# Minibinder swaps against a dehydrogenase NAD-binding domain

The starting design is a 92-residue minibinder that lays strands and helices against a Hyphomicrobiales D-isomer specific 2-hydroxyacid dehydrogenase NAD-binding domain-containing protein.

Target: MTLGLLLATVREIPQADRYLRAGKWEAAPFPLGATLRDRSIGIVGMGRIGRAIGRRIEAFGRPVAYHSRRPAADCPYRHYPDLVALARDVDTLILILPGGPETKGLVGREVLAALGPEGILINVARGSVVDEPALVDALVNRTIRAAGLDVFADEPHVPEALMGLDNVVLLPHVGSATHHTRGAMGQLVVDNVKSWFAGTGPVTPVAETPASR

Starting design: MLLDSALVQVAPHVYFSMELWREDEPDGNTIATVDVYDVYTEEVWVDVDFIERPDGSIEMEGYMADEAADELLEFFNDPRVQRKALRGFANR

Co-folded model of the target and the binder:
Amino acid sequence: MTLGLLLATVREIPQADRYLRAGKWEAAPFPLGATLRDRSIGIVGMGRIGRAIGRRIEAFGRPVAYHSRRPAADCPYRHYPDLVALARDVDTLILILPGGPETKGLVGREVLAALGPEGILINVARGSVVDEPALVDALVNRTIRAAGLDVFADEPHVPEALMGLDNVVLLPHVGSATHHTRGAMGQLVVDNVKSWFAGTGPVTPVAETPASR
Amino acid sequence: MLLDSALVQVAPHVYFSMELWREDEPDGNTIATVDVYDVYTEEVWVDVDFIERPDGSIEMEGYMADEAADELLEFFNDPRVQRKALRGFANR
Repeated sequence: MTLGLLLATVREIPQADRYLRAGKWEAAPFPLGATLRDRSIGIVGMGRIGRAIGRRIEAFGRPVAYHSRRPAADCPYRHYPDLVALARDVDTLILILPGGPETKGLVGREVLAALGPEGILINVARGSVVDEPALVDALVNRTIRAAGLDVFADEPHVPEALMGLDNVVLLPHVGSATHHTRGAMGQLVVDNVKSWFAGTGPVTPVAETPASR
Repeated sequence: MLLDSALVQVAPHVYFSMELWREDEPDGNTIATVDVYDVYTEEVWVDVDFIERPDGSIEMEGYMADEAADELLEFFNDPRVQRKALRGFANR
């Protein structure tokens, strides 16, 4: 998910698709956009997913730095204990951390201003990690260049101001198509973790031969 | 190093990975990490470290999603749970 949204946002893939379907390509070439070639990447949250994403980006030959409260063990990337300092030093932020009490509004006006007018924000974490009014203002006013968003503060509501913008890629929280409540999902996370630690295995394990891909 | 993992279903067509990792730091600390995340969306629900110092003291820190945080915070504050994370379930 994350790399797909990053590339779609940097390369303006949905915008180019709409341009062609609107008949505009017959009259003019699609305007040149950014490329990943020149971008530097800051990862916010260096758990195992953040590390996996960092390795994939590094394989594209792009510089990687990260923010977390403490340095990650055996991590070769530059650590920033100050998120604003990371945002100042990179042009792309990718959010990979839980949406909970300690991360609410973590990416606000100061972080977005520091990311700057060439900045790209990718959010596949939780909408609550971002101050959404501040993000809307930043995209409308071009305080940052673009964003790729799979999550929103009050899903399925998407701020109307975002719906008309050409500098944002909007996805409808792909993979959360179930009507199952997130509260029930949270209880199953608790029950599975407790049972796993007890040595009895998880309570809702997937079959022992998941799809042979 | 990955010590253990499990794949679980938490809703119809929604699957989470649960992973236990351990790493040793140069200063003598041992860190066990519990990660729980949506395998499709990559949304992280649990990212918690247990840090054992050379004197045997253990500190817990990290993030948990709102829907699980209250119960998991209580569970992870139990020293027996913390030691299980650091030993990788095999040591009794």

The binder's first strand pairs with the backbone of target T204 and V206, and its hydrophobic side chains cover the target helix from M185 to F197. Its acidic residues meet target R48, R56, R70, R126 and R182.

All structures and outcomes here are computed, not measured. Each step makes swaps in the template, the best design so far, and is compared with it.

## Step 1: Y63L

Binder Y63, on the fifth strand, hydrogen-bonds to target R69 and lies against P98, E102 and T103. The variant is a better predicted binder and becomes the template. Leucine gives up R69 and E102, keeps P98 and T103, and adds L97. A compact nonpolar side chain probably suits this patch better.

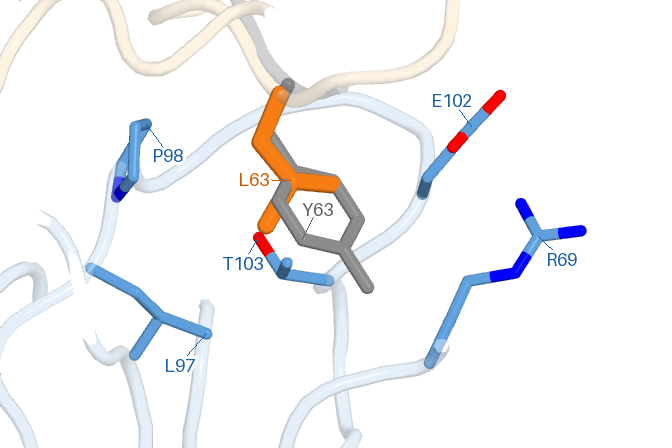
Y63L beside target R69, L97, P98, E102 and T103, with the old side chain gray, the new one orange and target residues blue. Each close-up shows one of several predicted models, with close polar atoms joined by dashes; the description keeps to bonds found in a majority of the models.

## Step 2: F75Y

Binder F75, in the first helix, rests on target V193, K194 and F197. Predicted binding is about the same, so the template stands. Tyrosine loses V193 but holds the other two, and its hydroxyl brings no apparent benefit.

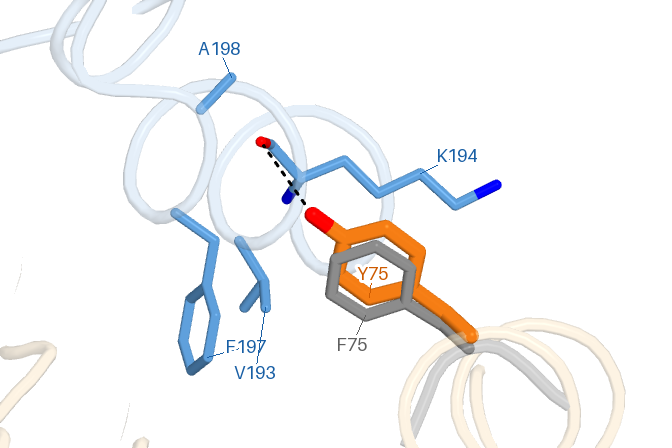
F75Y with target V193, K194, F197 and A198.

## Step 3: Y37F

On the third strand, binder Y37 touches target I49. The variant is a comparable predicted binder and is set aside. Phenylalanine makes the same contact, suggesting the hydroxyl is dispensable.

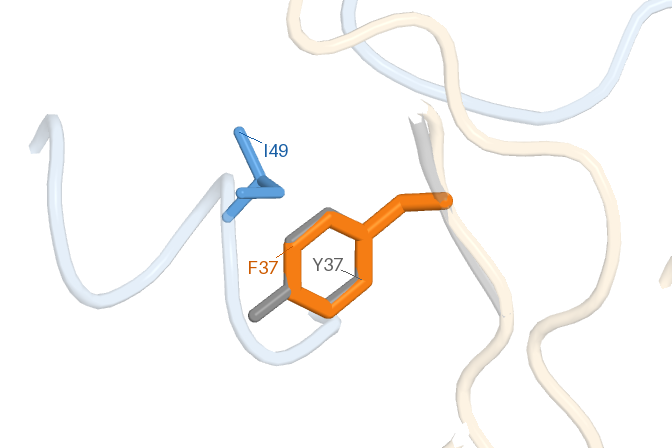
Y37F next to target I49.

## Step 4: L7N

Binder L7 meets target V206 through both backbone and side chain. The prediction hardly moves, and leucine stays. Asparagine loses the packing but preserves the backbone hydrogen bond, likely the part that matters.

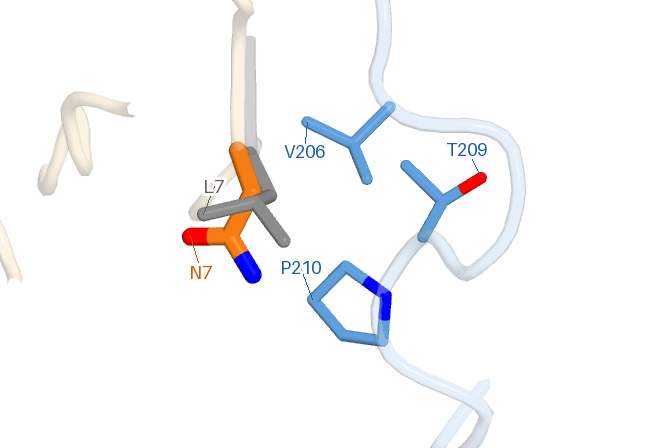
L7N near target V206, T209 and P210.

## Step 5: R92Y

R92, the binder's last residue, has no lasting target contact. Predicted binding is essentially unchanged, as is the template. Tyrosine finds no partner either.

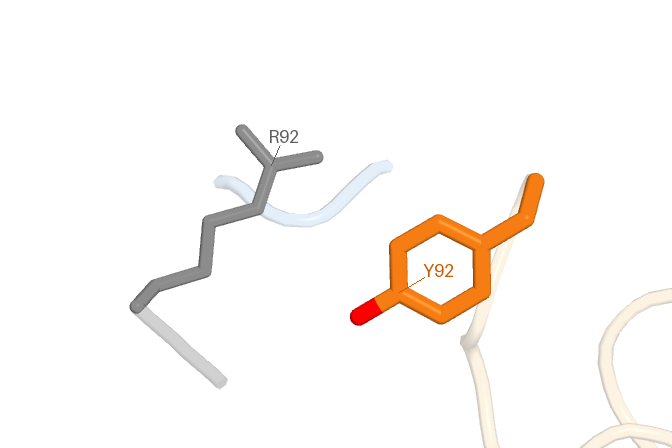
R92Y, with the old binder overlaid on the new pose and no target residue near enough to draw.

## Step 6: L7M and F89L

Binder L7 pairs with target V206, while binder F89 sits on W196 and F197. The result is a similar predicted binder, and neither swap is kept. Both new residues retain these contacts, so position 89 may not need a ring.

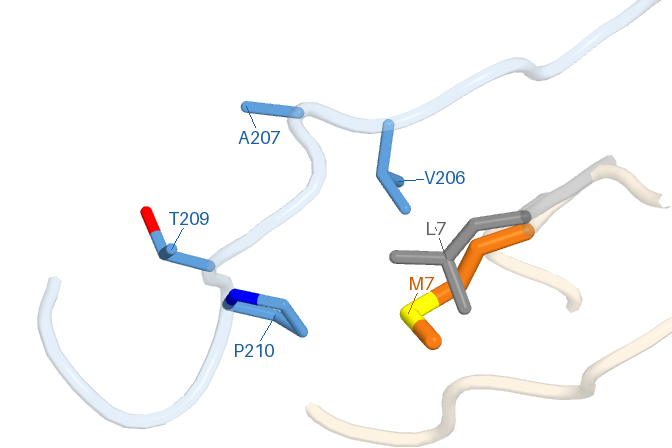
L7M near target V206, A207, T209 and P210.

## Step 7: A11F, I51V, E67S and R92P

Binder A11 touches target M185, I51 touches R70, and E67 forms salt bridges with R126 and R182; binder R92 is free. This combination is a poorer predicted binder and is dropped. F11 and V51 keep their partners and P92 has none, but S67 only grazes target S176. The lost salt bridges are a plausible cause, though no swap is tested alone.

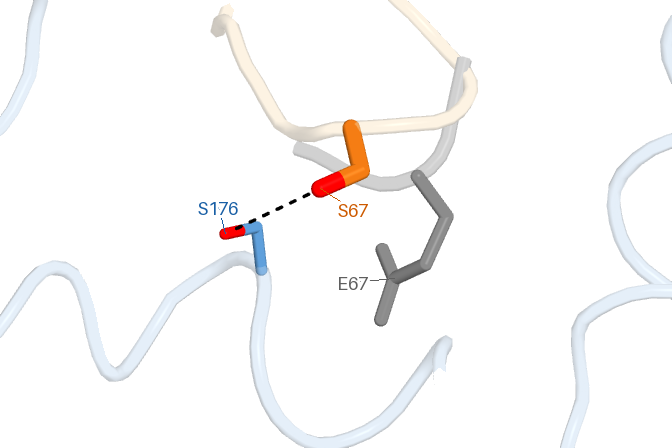
E67S near target S176, with the old binder overlaid on the new pose.

## Step 8: D35Q, V36I, E43Q and V44F

Binder D35 lies against target R48, and V36 skims V189 and V193. In a binder loop, E43 bridges to target R126 and R182, while V44 nestles among I49, I96, L97 and P98.

The variant is a poorer predicted binder, leaving the template in place. I36 behaves like valine, but Q35, Q43 and F44 merely brush target R48, H173 and I49, respectively. Removing charge beside arginines could hurt, as could putting a ring in a valine-sized space.

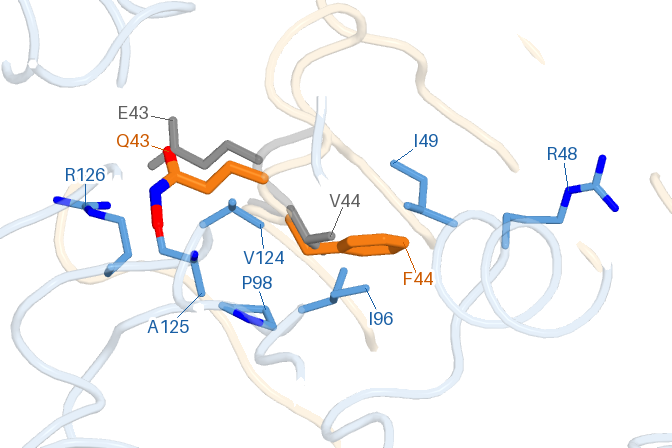
E43Q and V44F with target R48, I49, I96, P98, V124, A125 and R126.

## Step 9: V46P

Binder V46, in the fourth strand, only just reaches target P98 and V189. Proline gives a far poorer predicted binder and is discarded. It makes no stable contact, and binder E23 and D35 lose their hold on target R48. Lacking a backbone NH, proline probably distorts the sheet that positions other residues.

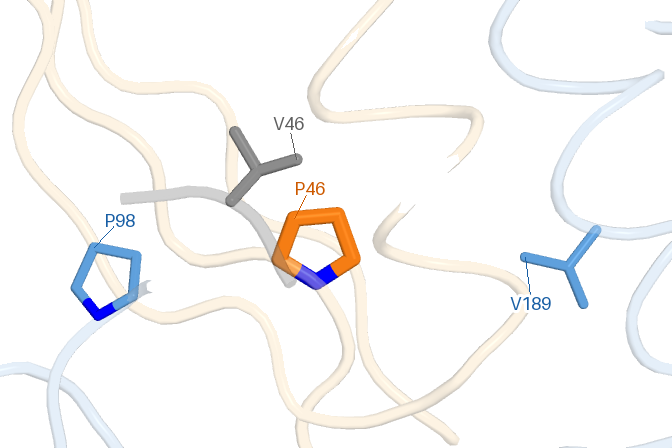
V46P with target P98 and V189.

## Step 10: D35F and A65V

Binder D35 rests on target R48, and loop residue A65 lightly touches target P98, G99, G100 and R126. Together the swaps make a poorer predicted binder and are not kept. F35 spreads over target G47, R48 and I49, and V65 presses on P98 and R126, while binder L63 loses L97. The added packing may not repay the loss of an acid near R48, or V65 may crowd its neighbors.

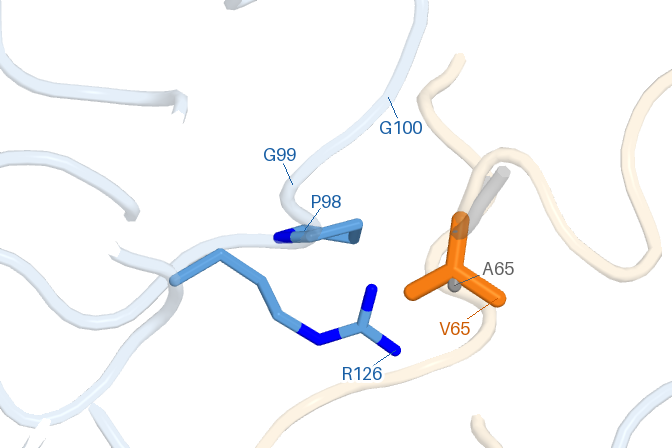
A65V beside target P98, G99, G100 and R126.

## Step 11: E23N and D35E

Binder E23 forms a salt bridge with target R48 and touches A73, but lies near the like-charged D74. Binder D35 also contacts R48. The variant is an equivalent predicted binder, so the template stays. N23 sheds both the bridge and the repulsion, which may cancel out. E35 remains acidic, packing on target G47 and R48 and hydrogen-bonding to the R48 backbone.

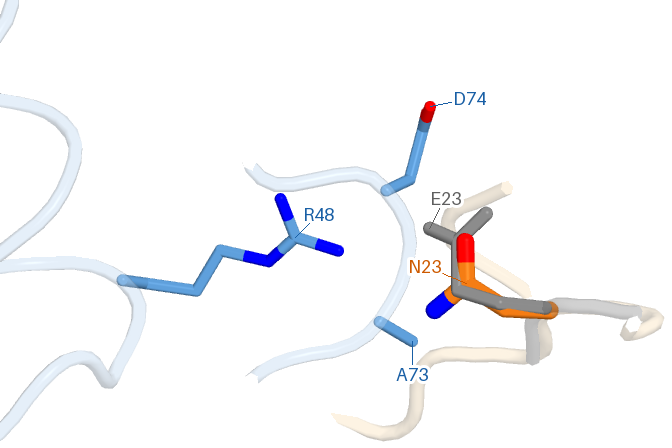
E23N with target R48, A73 and D74.

## Step 12: L7I, A11S, I31L and K84L

Binder L7 pairs with target V206, A11 touches M185, and I31 grazes R70 and A73. Binder K84 lies on target F197 and hydrogen-bonds to its backbone. Predicted binding holds level, and none of the swaps carries forward. These contacts survive except for the K84 hydrogen bond, which seems expendable here.

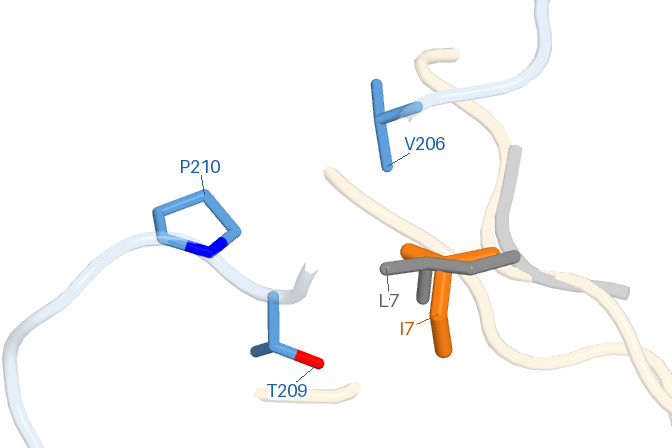
L7I near target V206, T209 and P210.

## Step 13: V14S, D66E, A69V and L72F

In the template, binder V14 touches target A177, while D66 pairs with the G99 backbone and rests on G100. In the binder's first helix, A69 meets target P101, and L72 meets V190 and V193.

This set is a better predicted binder, and all four swaps enter the template. S14 only skims target G175 through A177 and M185. E66 keeps the backbone bond and now packs on G99. V69 and F72 hold the same partners with larger nonpolar side chains, which may fill the interface better, though no single swap can be credited.

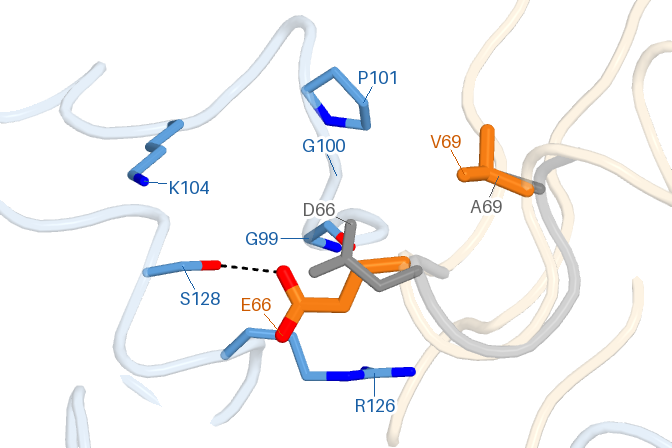
D66E and A69V with target G99, G100, P101, K104, R126 and S128.

## Step 14: Y15F and Y37W

Binder Y15, on the second strand, contacts target V206, T209 and P210, and binder Y37 touches I49. The pair yields a better predicted binder and is carried forward. F15 keeps only V206, whereas W37 covers target R48 as well as I49. Phenylalanine at 37 was neutral earlier, so the broader indole may be what helps, but Y15F could also contribute.

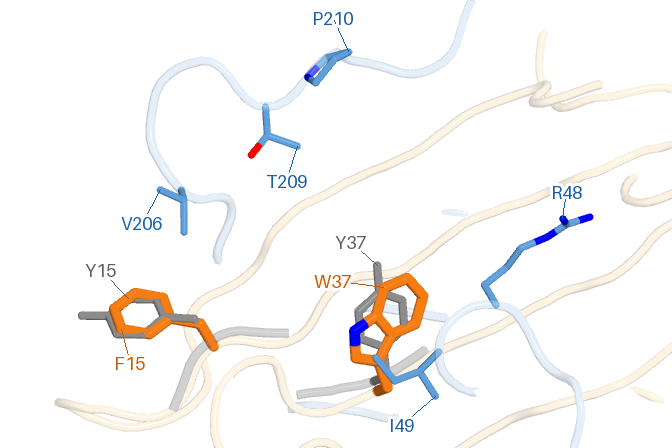
Y15F and Y37W with target R48, I49, V206, T209 and P210.

## Step 15: D35L and F89Y

Binder D35 now forms a salt bridge with target R48 and touches G47, while binder F89 covers W196 and F197. The variant is a much poorer predicted binder and is dropped. L35 packs on target R48 and I49 without the bridge, and binder W37 loses R48. Y89 leaves W196 and scarcely reaches F197. Either the missing charge or a hydroxyl on this nonpolar patch could be responsible.

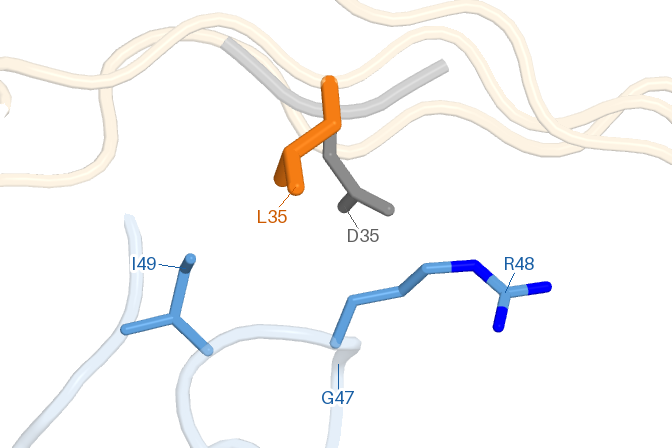
D35L beside target G47, R48 and I49.

## Step 16: W21D

Binder W21, on the second strand, lies against target R48. With aspartate, the design is a poorer predicted binder, so tryptophan stays. D21 makes no lasting contact, and the salt bridge to R48 shifts from binder D35 to E19. The arginine appears to gain more from a ring here than from another acid.

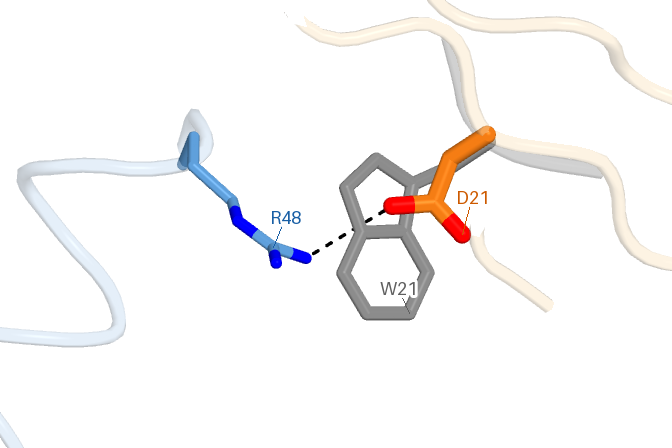
W21D next to target R48.

## The resulting design

The best design comes from step 14 and carries Y63L, V14S, D66E, A69V, L72F, Y15F and Y37W. It is a far better predicted binder than the start, with a confidently modelled interface.

Final design: MLLDSALVQVAPHSFFSMELWREDEPDGNTIATVDVWDVYTEEVWVDVDFIERPDGSIEMEGLMAEEAVDEFLEFFNDPRVQRKALRGFANR

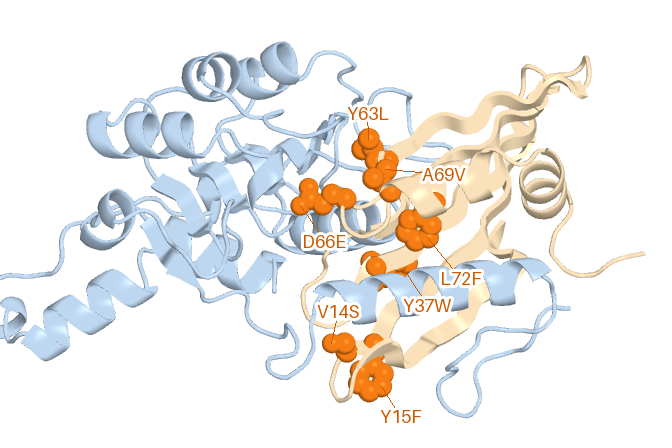
The final complex, with the target pale blue, the binder pale orange and side chains that differ from the start as orange spheres.

## What this target wants

The predictions favor nonpolar cover for the target helix from M185 to F197, supplied by binder V10, F16, M18, W45, F72, F75, F76 and F89. The pairing with target T204 and V206 persists, and binder position 7 accepts varied side chains. Near target L97 and P98, leucine is preferred to tyrosine at binder 63.

Around target R48, they favor tryptophan at binder 21, probably another at 37, and an acid at 35. Binder E43 and E67 are best left acidic, facing target R126 and R182. Every variant that neutralizes 35, 43 or 67 is a poorer predicted binder, although each carries other swaps too.

The clearest swaps to avoid are proline at binder 46 and aspartate at 21. Phenylalanine at 44 and tyrosine at 89 are also suspect, since each loses packing in a poorer predicted binder.